The target is a lipoyl-binding domain-containing protein from an Actinomycetes bacterium.

Target sequence: MIEVFVPEMENEGQDVYIVDWFKEVGDSISEGDPLLEVMTDKANIEIPSPVTGTLTARNFEIDDRVTPGAALAAIEPA

Starting minibinder: SLEVDVQLGETDADGNQHYFVIAREDGVTRRFNAVYDPRESRLTLTPLDGPVDQETEFAIMRKILRFRRRVLRAQ

A model of the two together, with the target as the first chain:
Amino acid sequence: MIEVFVPEMENEGQDVYIVDWFKEVGDSISEGDPLLEVMTDKANIEIPSPVTGTLTARNFEIDDRVTPGAALAAIEPA
Amino acid sequence: SLEVDVQLGETDADGNQHYFVIAREDGVTRRFNAVYDPRESRLTLTPLDGPVDQETEFAIMRKILRFRRRVLRAQ
Repeated sequence: MIEVFVPEMENEGQDVYIVDWFKEVGDSISEGDPLLEVMTDKANIEIPSPVTGTLTARNFEIDDRVTPGAALAAIEPA
Repeated sequence: SLEVDVQLGETDADGNQHYFVIAREDGVTRRFNAVYDPRESRLTLTPLDGPVDQETEFAIMRKILRFRRRVLRAQ
């Protein structure tokens, strides 16, 4: 199981919110494919999957504020 | 209960995309201009009916970003 996080430079001292998810739990995803979009201090960031596999958890819902240091998602590698 | 209507505006000479935005919450309507810079991935929201709190501003911005993605996918 691989966990997905906000890129460290984007998480520094700023609130982060979930804008949208591009995959559902149970979906297959390829490494580098867009997984979700987040917003920090009025800039948006598309976060790709770090591995090929199956999305097994989405830990935040659209519009949630992300808890600092928390994983956004979990992927079971293929 | 925040409802946001986004109207696609023009793309300006610098390549930035403009939006006109109407947000409705608890019977109150507020208007905004928004400009998205695709090179910096930055959205700027300008209130037209006085200031709004940051949480509401961010919520509106997230809805604009979702609208933008739907427009891009439809092309």

All structures and changes in binding described here come from a structure prediction model and its rating of the interface, with nothing measured in the lab.

## Mutant 1: strands and helix

The first mutant changes the binder's valine 4 to alanine, glutamate 25 to glutamine, tyrosine 36 to phenylalanine and arginine 62 to leucine. Predicted affinity decreases sharply, and the model cannot place the binder with confidence.

In the starting design, our first reference, Val4 and Glu25 have no lasting contact with the target. Tyr36, on the third strand, hydrogen-bonds to the target's Asn44, while Arg62, on the helix, forms a salt bridge with its Asp63. Phenylalanine lacks the hydroxyl and leucine the charge, so lost polar contacts may contribute, though no single edit can be blamed.

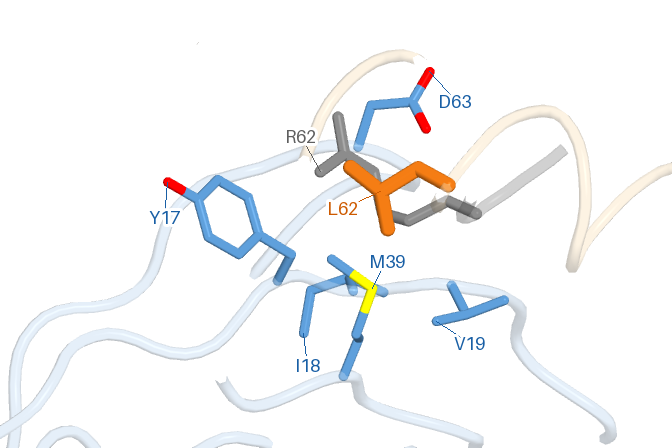
Arginine 62 to leucine near the target's Tyr17, Val19, Met39 and Asp63, with the old side chain gray, the new one orange and target residues blue. Throughout, dashed lines are the polar contacts of just the one model drawn; the description keeps to bonds found in a majority of the models.

## Mutant 2: positions 43, 58, 65 and 66

Leucine 43 goes to tyrosine, phenylalanine 58 to serine, leucine 65 to asparagine and arginine 66 to proline. The modelled interface deteriorates badly, leaving no reliable binding geometry.

The binder's Leu43 makes a backbone hydrogen bond with the target's Lys42. On the helix, Phe58 and Leu65 cover a largely hydrophobic patch comprising the target's Tyr17, Val19 and Met39, and Arg66 bonds to Asp63 and the backbone of Val19. Small polar residues would cover that patch poorly, and proline tends to break helices.

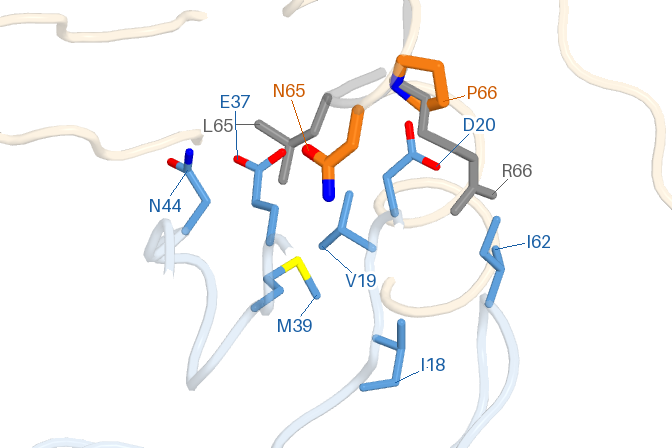
Leucine 65 to asparagine and arginine 66 to proline, overlaid on the reference pose near the target's Val19, Asp20, Met39 and Asn44.

## Mutant 3: position 62

With arginine 62 to leucine as the only edit, predicted affinity decreases. Leucine touches the same target residues as arginine (Tyr17, Val19, Met39 and Asp63) but cannot form the salt bridge with Asp63. In this setting, arginine seems useful for combining a long hydrocarbon stem with a charged tip.

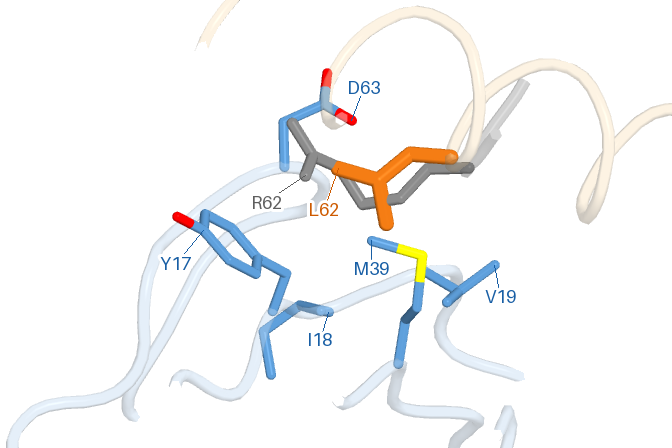
Arginine 62 to leucine beside the target's Tyr17, Val19, Met39 and Asp63.

## Mutant 4: position 61

Changing methionine 61 to lysine improves the modelled interface, and this mutant becomes the reference.

Met61, on the helix, lies against the target's Met39 and Lys42, whereas Lys61 keeps only the Met39 contact. Its positive charge may suit this acidic target, but it forms no salt bridge, so the contacts do not really explain the gain.

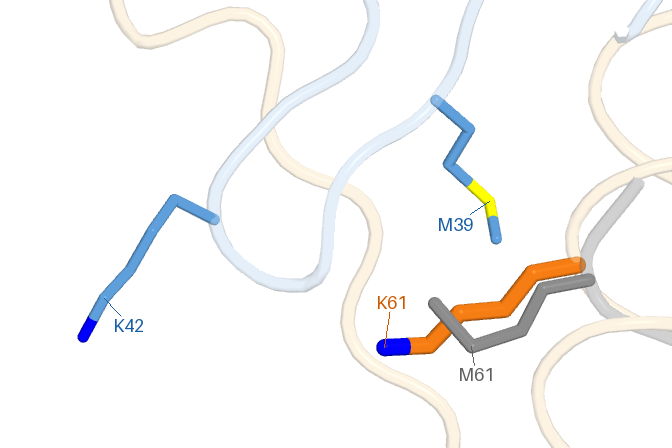
Methionine 61 to lysine, shown with the target's Met39 and Lys42.

## Mutant 5: positions 36, 40, 58 and 66

This mutant combines tyrosine 36 to glycine, glutamate 40 to arginine, phenylalanine 58 to glutamine and arginine 66 to glutamate. It is far inferior by the score, with no dependable docking arrangement.

The binder's Glu40, in a loop, only grazes the target's Ala43, so the other edits are likelier causes. Glycine removes the side chain that meets the target's Asn44, and glutamine replaces a ring resting against Tyr17, Met39 and Asp41. Glu66 would bring a negative charge toward the target's Asp20 and Asp63.

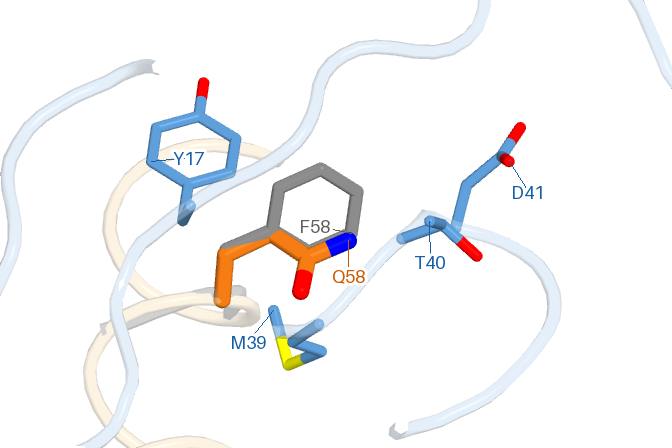
Phenylalanine 58 to glutamine, overlaid on the reference pose near the target's Tyr17, Met39 and Asp41.

## Mutant 6: position 62 alongside Lys61

Arginine 62 to leucine, now made with Lys61 present, gives a decrease in predicted affinity. Once more the packing survives and the salt bridge to the target's Asp63 disappears. The binder's Arg69 picks up a bridge to the target's Glu37, which apparently does not compensate.

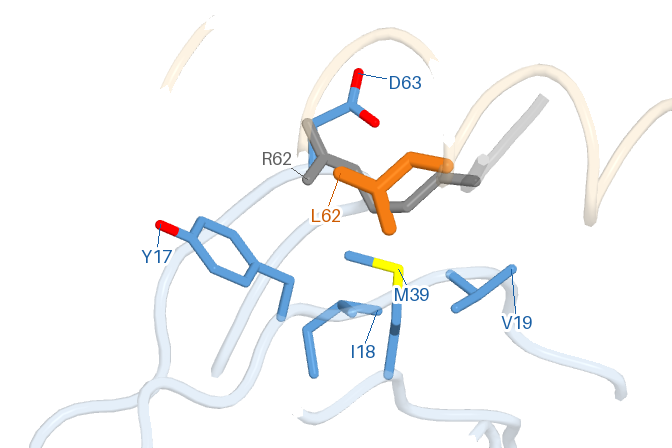
Arginine 62 to leucine among the target's Tyr17, Val19, Met39 and Asp63.

## Mutant 7: along the helix

Here the edits are phenylalanine 58 to isoleucine, leucine 65 to phenylalanine, arginine 66 to serine and arginine 69 to leucine. Predicted affinity decreases steeply, and the binder's position becomes uncertain.

In the reference, Arg66 pairs with the target's Asp63, while Arg69 leans on its Phe22 and pairs with Glu46. Neither replacement can make a salt bridge. The hydrophobic swaps also reshape the surface facing the target's Met39, and these effects cannot be separated.

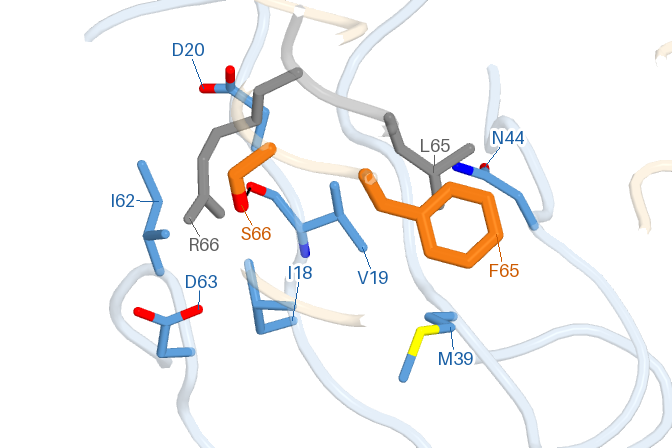
Leucine 65 to phenylalanine and arginine 66 to serine near the target's Val19, Asp20, Met39, Asn44 and Asp63.

## Mutant 8: positions 36, 40, 58 and 65

Tyrosine 36 to aspartate and glutamate 40 to glutamine join phenylalanine 58 to isoleucine and leucine 65 to phenylalanine. The modelled interface deteriorates severely, and no trustworthy complex emerges.

Aspartate is much shorter than tyrosine and may not reach the target's Asn44. A rigid ring at binder position 65 could also crowd the spot that leucine fills between the target's Val19, Met39 and Asn44. With the edits made together, both ideas remain conjecture.

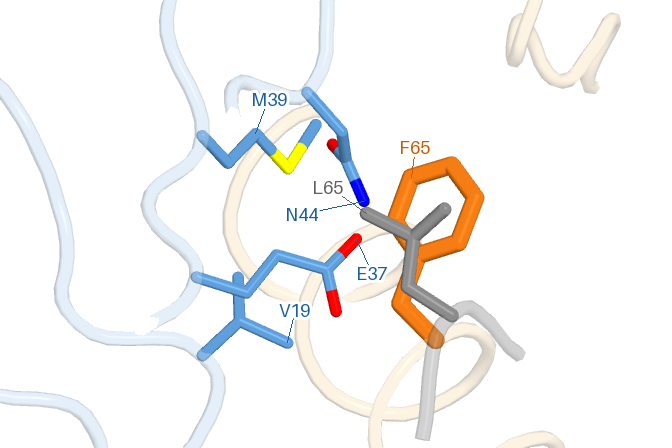
Leucine 65 to phenylalanine beside the target's Val19, Glu37, Met39 and Asn44.

## Mutant 9: position 70

Trimming arginine 70 to alanine leaves predicted affinity essentially unchanged, so the reference keeps its arginine. Neither side chain at this helix position engages the target steadily. The binder's Arg69 gains a salt bridge with the target's Glu37, without a noticeable benefit.

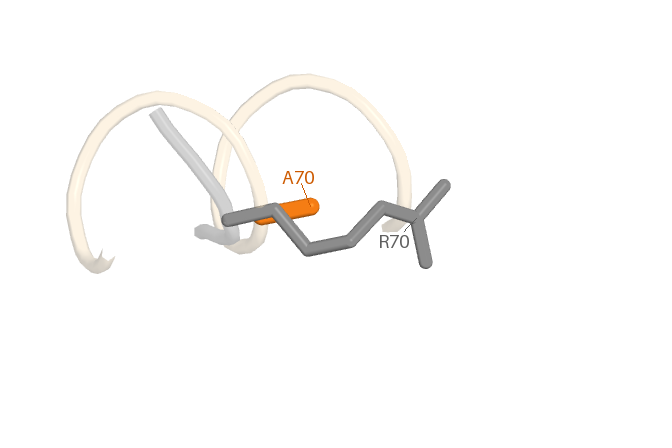
Arginine 70 to alanine, with no target residue close enough to draw.

## Mutant 10: position 58

On its own, phenylalanine 58 to isoleucine is far inferior by the score, and the model no longer settles on a placement.

The ring of Phe58 spans the target's Tyr17, Met39 and Asp41. Isoleucine is also hydrophobic, but it is shorter and branches close to the backbone, so the reference probably depends on the ring's reach. This edit alone would be enough to account for the outcomes of mutants 7 and 8, which makes their other edits hard to judge.

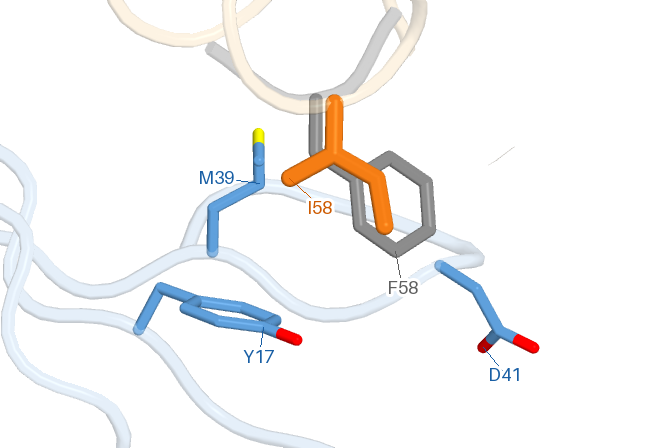
Phenylalanine 58 to isoleucine near the target's Tyr17, Met39 and Asp41.

## Mutant 11: position 54

When glutamine 54 changes to arginine, predicted affinity increases. The new reference carries both Arg54 and Lys61.

Gln54, near the start of the helix, has no consistent partner on the target. The longer, positively charged arginine forms salt bridges with Asp15 and Asp41, both in target loops. The gain most likely comes from extending the interface to these acidic groups.

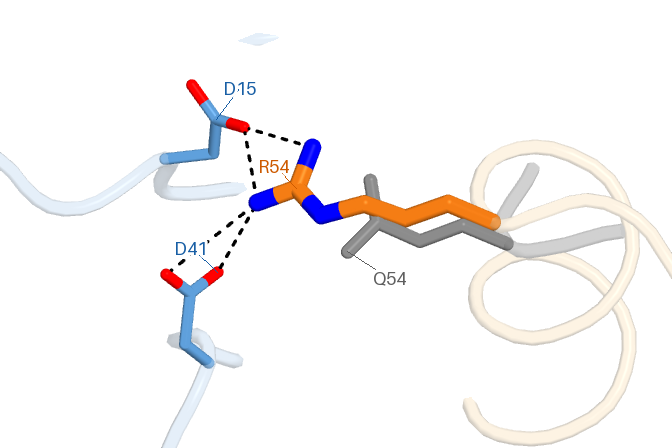
Glutamine 54 to arginine with the target's Asp15 and Asp41.

## Mutant 12: the helix face

Phenylalanine 58 to methionine, leucine 65 to aspartate, arginine 66 to alanine and arginine 69 to methionine are made together. The modelled interface deteriorates drastically, with no credible pose remaining.

Asp65 would press a charge against the target's hydrophobic Val19 and Met39, which is usually costly. The arginine edits also remove the groups that pair with the target's Asp63, Glu37 and Glu46, and position 58 loses its ring. Any of these could contribute.

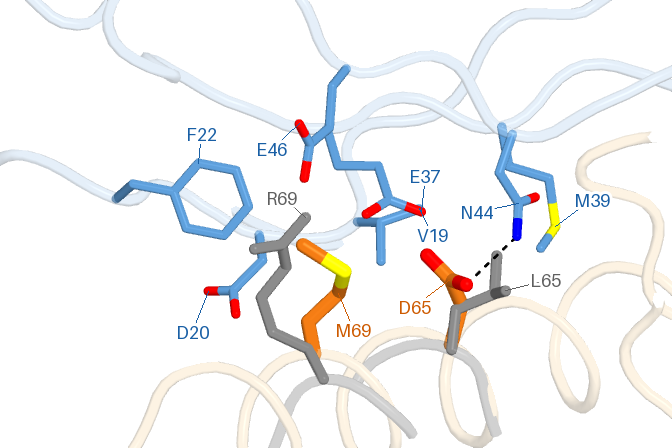
Leucine 65 to aspartate and arginine 69 to methionine near the target's Val19, Phe22, Glu37, Met39 and Glu46.

## Mutant 13: position 62 alongside Arg54 and Lys61

Made on the current reference, arginine 62 to leucine is inferior by the score. Leucine holds the same target neighbors but gives up the salt bridge with Asp63. The binder's Phe58, a helical turn away, also loses touch with the target's Asp41, suggesting that these positions influence each other.

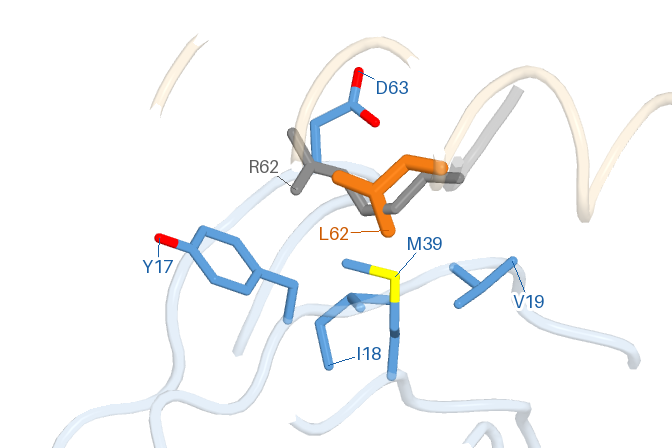
Arginine 62 to leucine next to the target's Tyr17, Val19, Met39 and Asp63.

## Mutant 14: charge at position 54

Switching arginine 54 to glutamate decreases predicted affinity. The salt bridges to the target's Asp15 and Asp41 vanish, and glutamate finds no stable contact in their place. Since both neutral glutamine and negative glutamate trail arginine, positive charge appears to be what this site rewards.

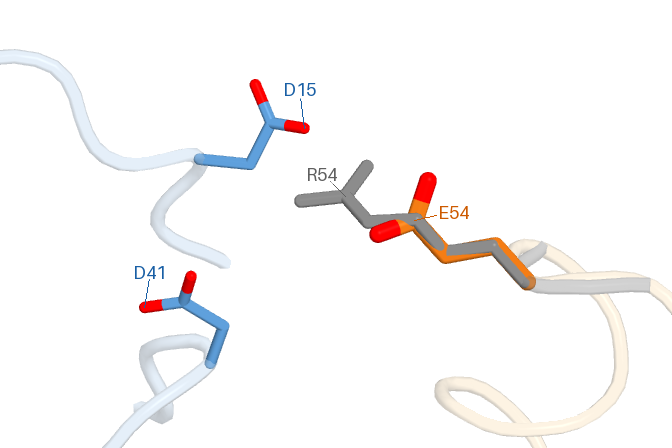
Arginine 54 to glutamate near the target's Asp15 and Asp41.

## Mutant 15: position 11

Threonine 11 to valine scores about level with the reference and is not carried forward. The position lies on the binder's first strand, and neither residue makes a sustained contact with the target. Swapping a hydroxyl for a methyl here seems to matter little.

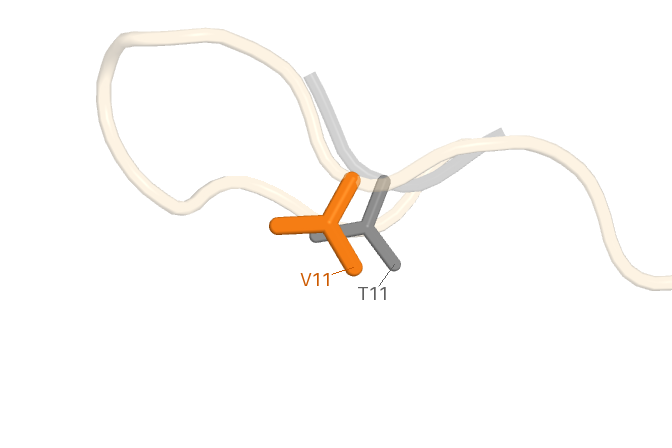
Threonine 11 to valine, with no target residue near enough to show.

## Mutant 16: position 58 alongside Arg54

Phenylalanine 58 to isoleucine, this time with Arg54 in place, causes a large decrease in predicted affinity. The model again cannot dock the binder convincingly. The salt bridges available to Arg54 are apparently not enough to offset losing the ring that covers the target's Tyr17, Met39 and Asp41.

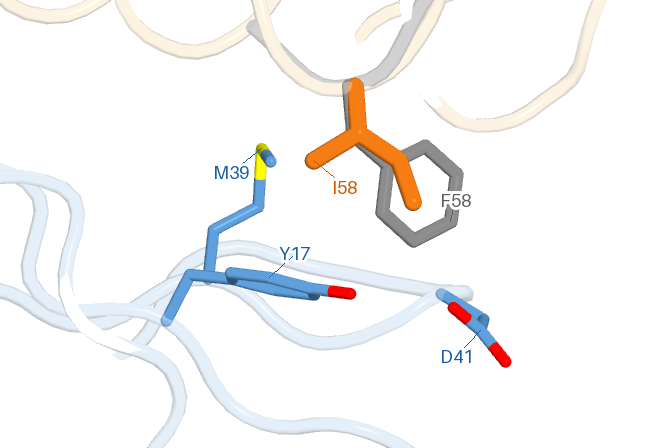
Phenylalanine 58 to isoleucine beside the target's Tyr17, Met39 and Asp41.

## Mutant 17: positions 58, 62, 63 and 69

This mutant brings together phenylalanine 58 to isoleucine, arginine 62 to leucine, lysine 63 to arginine and arginine 69 to alanine. The modelled interface improves, and all four edits enter the reference.

Ile58 touches only the target's Tyr17. Leu62 keeps its packing without the bridge to Asp63, and Ala69 stays against the target's Phe22 while giving up the bridges to Glu37 and Glu46. The binder's Arg63, like the lysine before it, has no steady target partner. Meanwhile, the unedited Arg70 gains a salt bridge with the target's Asp20.

Ile58 and Leu62 each lower predicted affinity when introduced alone, so their effect depends on context. Perhaps the smaller side chains let the helix settle differently and bring Arg70 within reach. The contacts do not fully explain the result, and no single edit can take the credit.

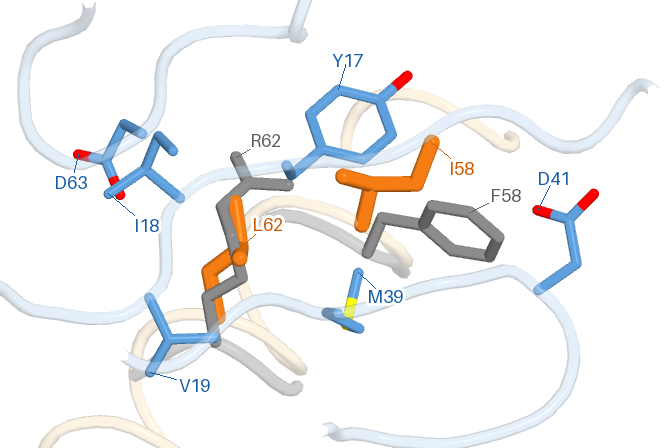
Arginine 62 to leucine and phenylalanine 58 to isoleucine near the target's Tyr17, Val19, Met39, Asp41 and Asp63.

## What the target wants

Mutant 17 is the best design overall, far superior to the start by the score and with a confidently predicted interface. It carries Arg54, Ile58, Lys61, Leu62, Arg63 and Ala69.

Final sequence: SLEVDVQLGETDADGNQHYFVIAREDGVTRRFNAVYDPRESRLTLTPLDGPVDRETEIAIKLRILRFRARVLRAQ

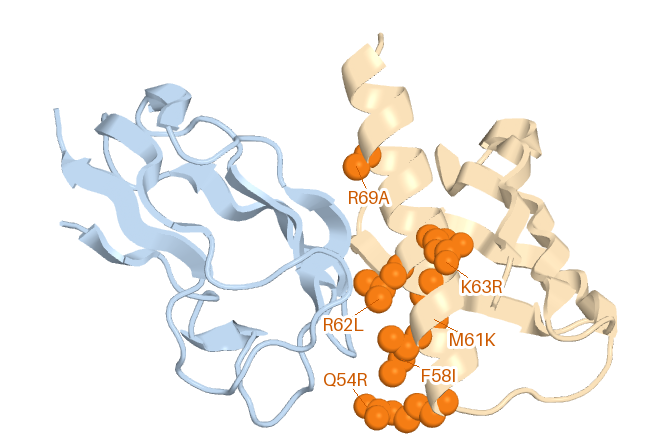
The final complex, with the target pale blue, the binder pale orange and the side chains that differ from the start as orange spheres.

The predictions favor a helix that lays hydrophobic side chains over the target's Tyr17, Val19 and Met39. Binder Ile58, Leu62 and Leu65 do this, with Lys61 also resting on Met39. Farther along, Ala69 and Arg73 meet the target's Phe22.

Around that patch, the model favors positive charges facing the target's aspartates. The clearest case is binder Arg54, which pairs with Asp15 and Asp41. Arg66 pairs with Asp63 and hydrogen-bonds to the Val19 backbone, and Arg70 reaches Asp20. On the binder's strands, Tyr36 and the backbone of Ser41 hydrogen-bond to the target's Asn44, while Arg42 bonds to the backbone of its Lys42. Tyr36, Leu65 and Arg66 look worth keeping, although they are only ever edited in groups.

The predictions argue against an acidic residue at binder position 54 and, less directly, against small polar residues over the hydrophobic patch or proline within the helix. They also disfavor replacing Phe58 with isoleucine or Arg62 with leucine in isolation. Those residues score well only together with Arg63 and Ala69, so this face of the helix is best judged as a unit.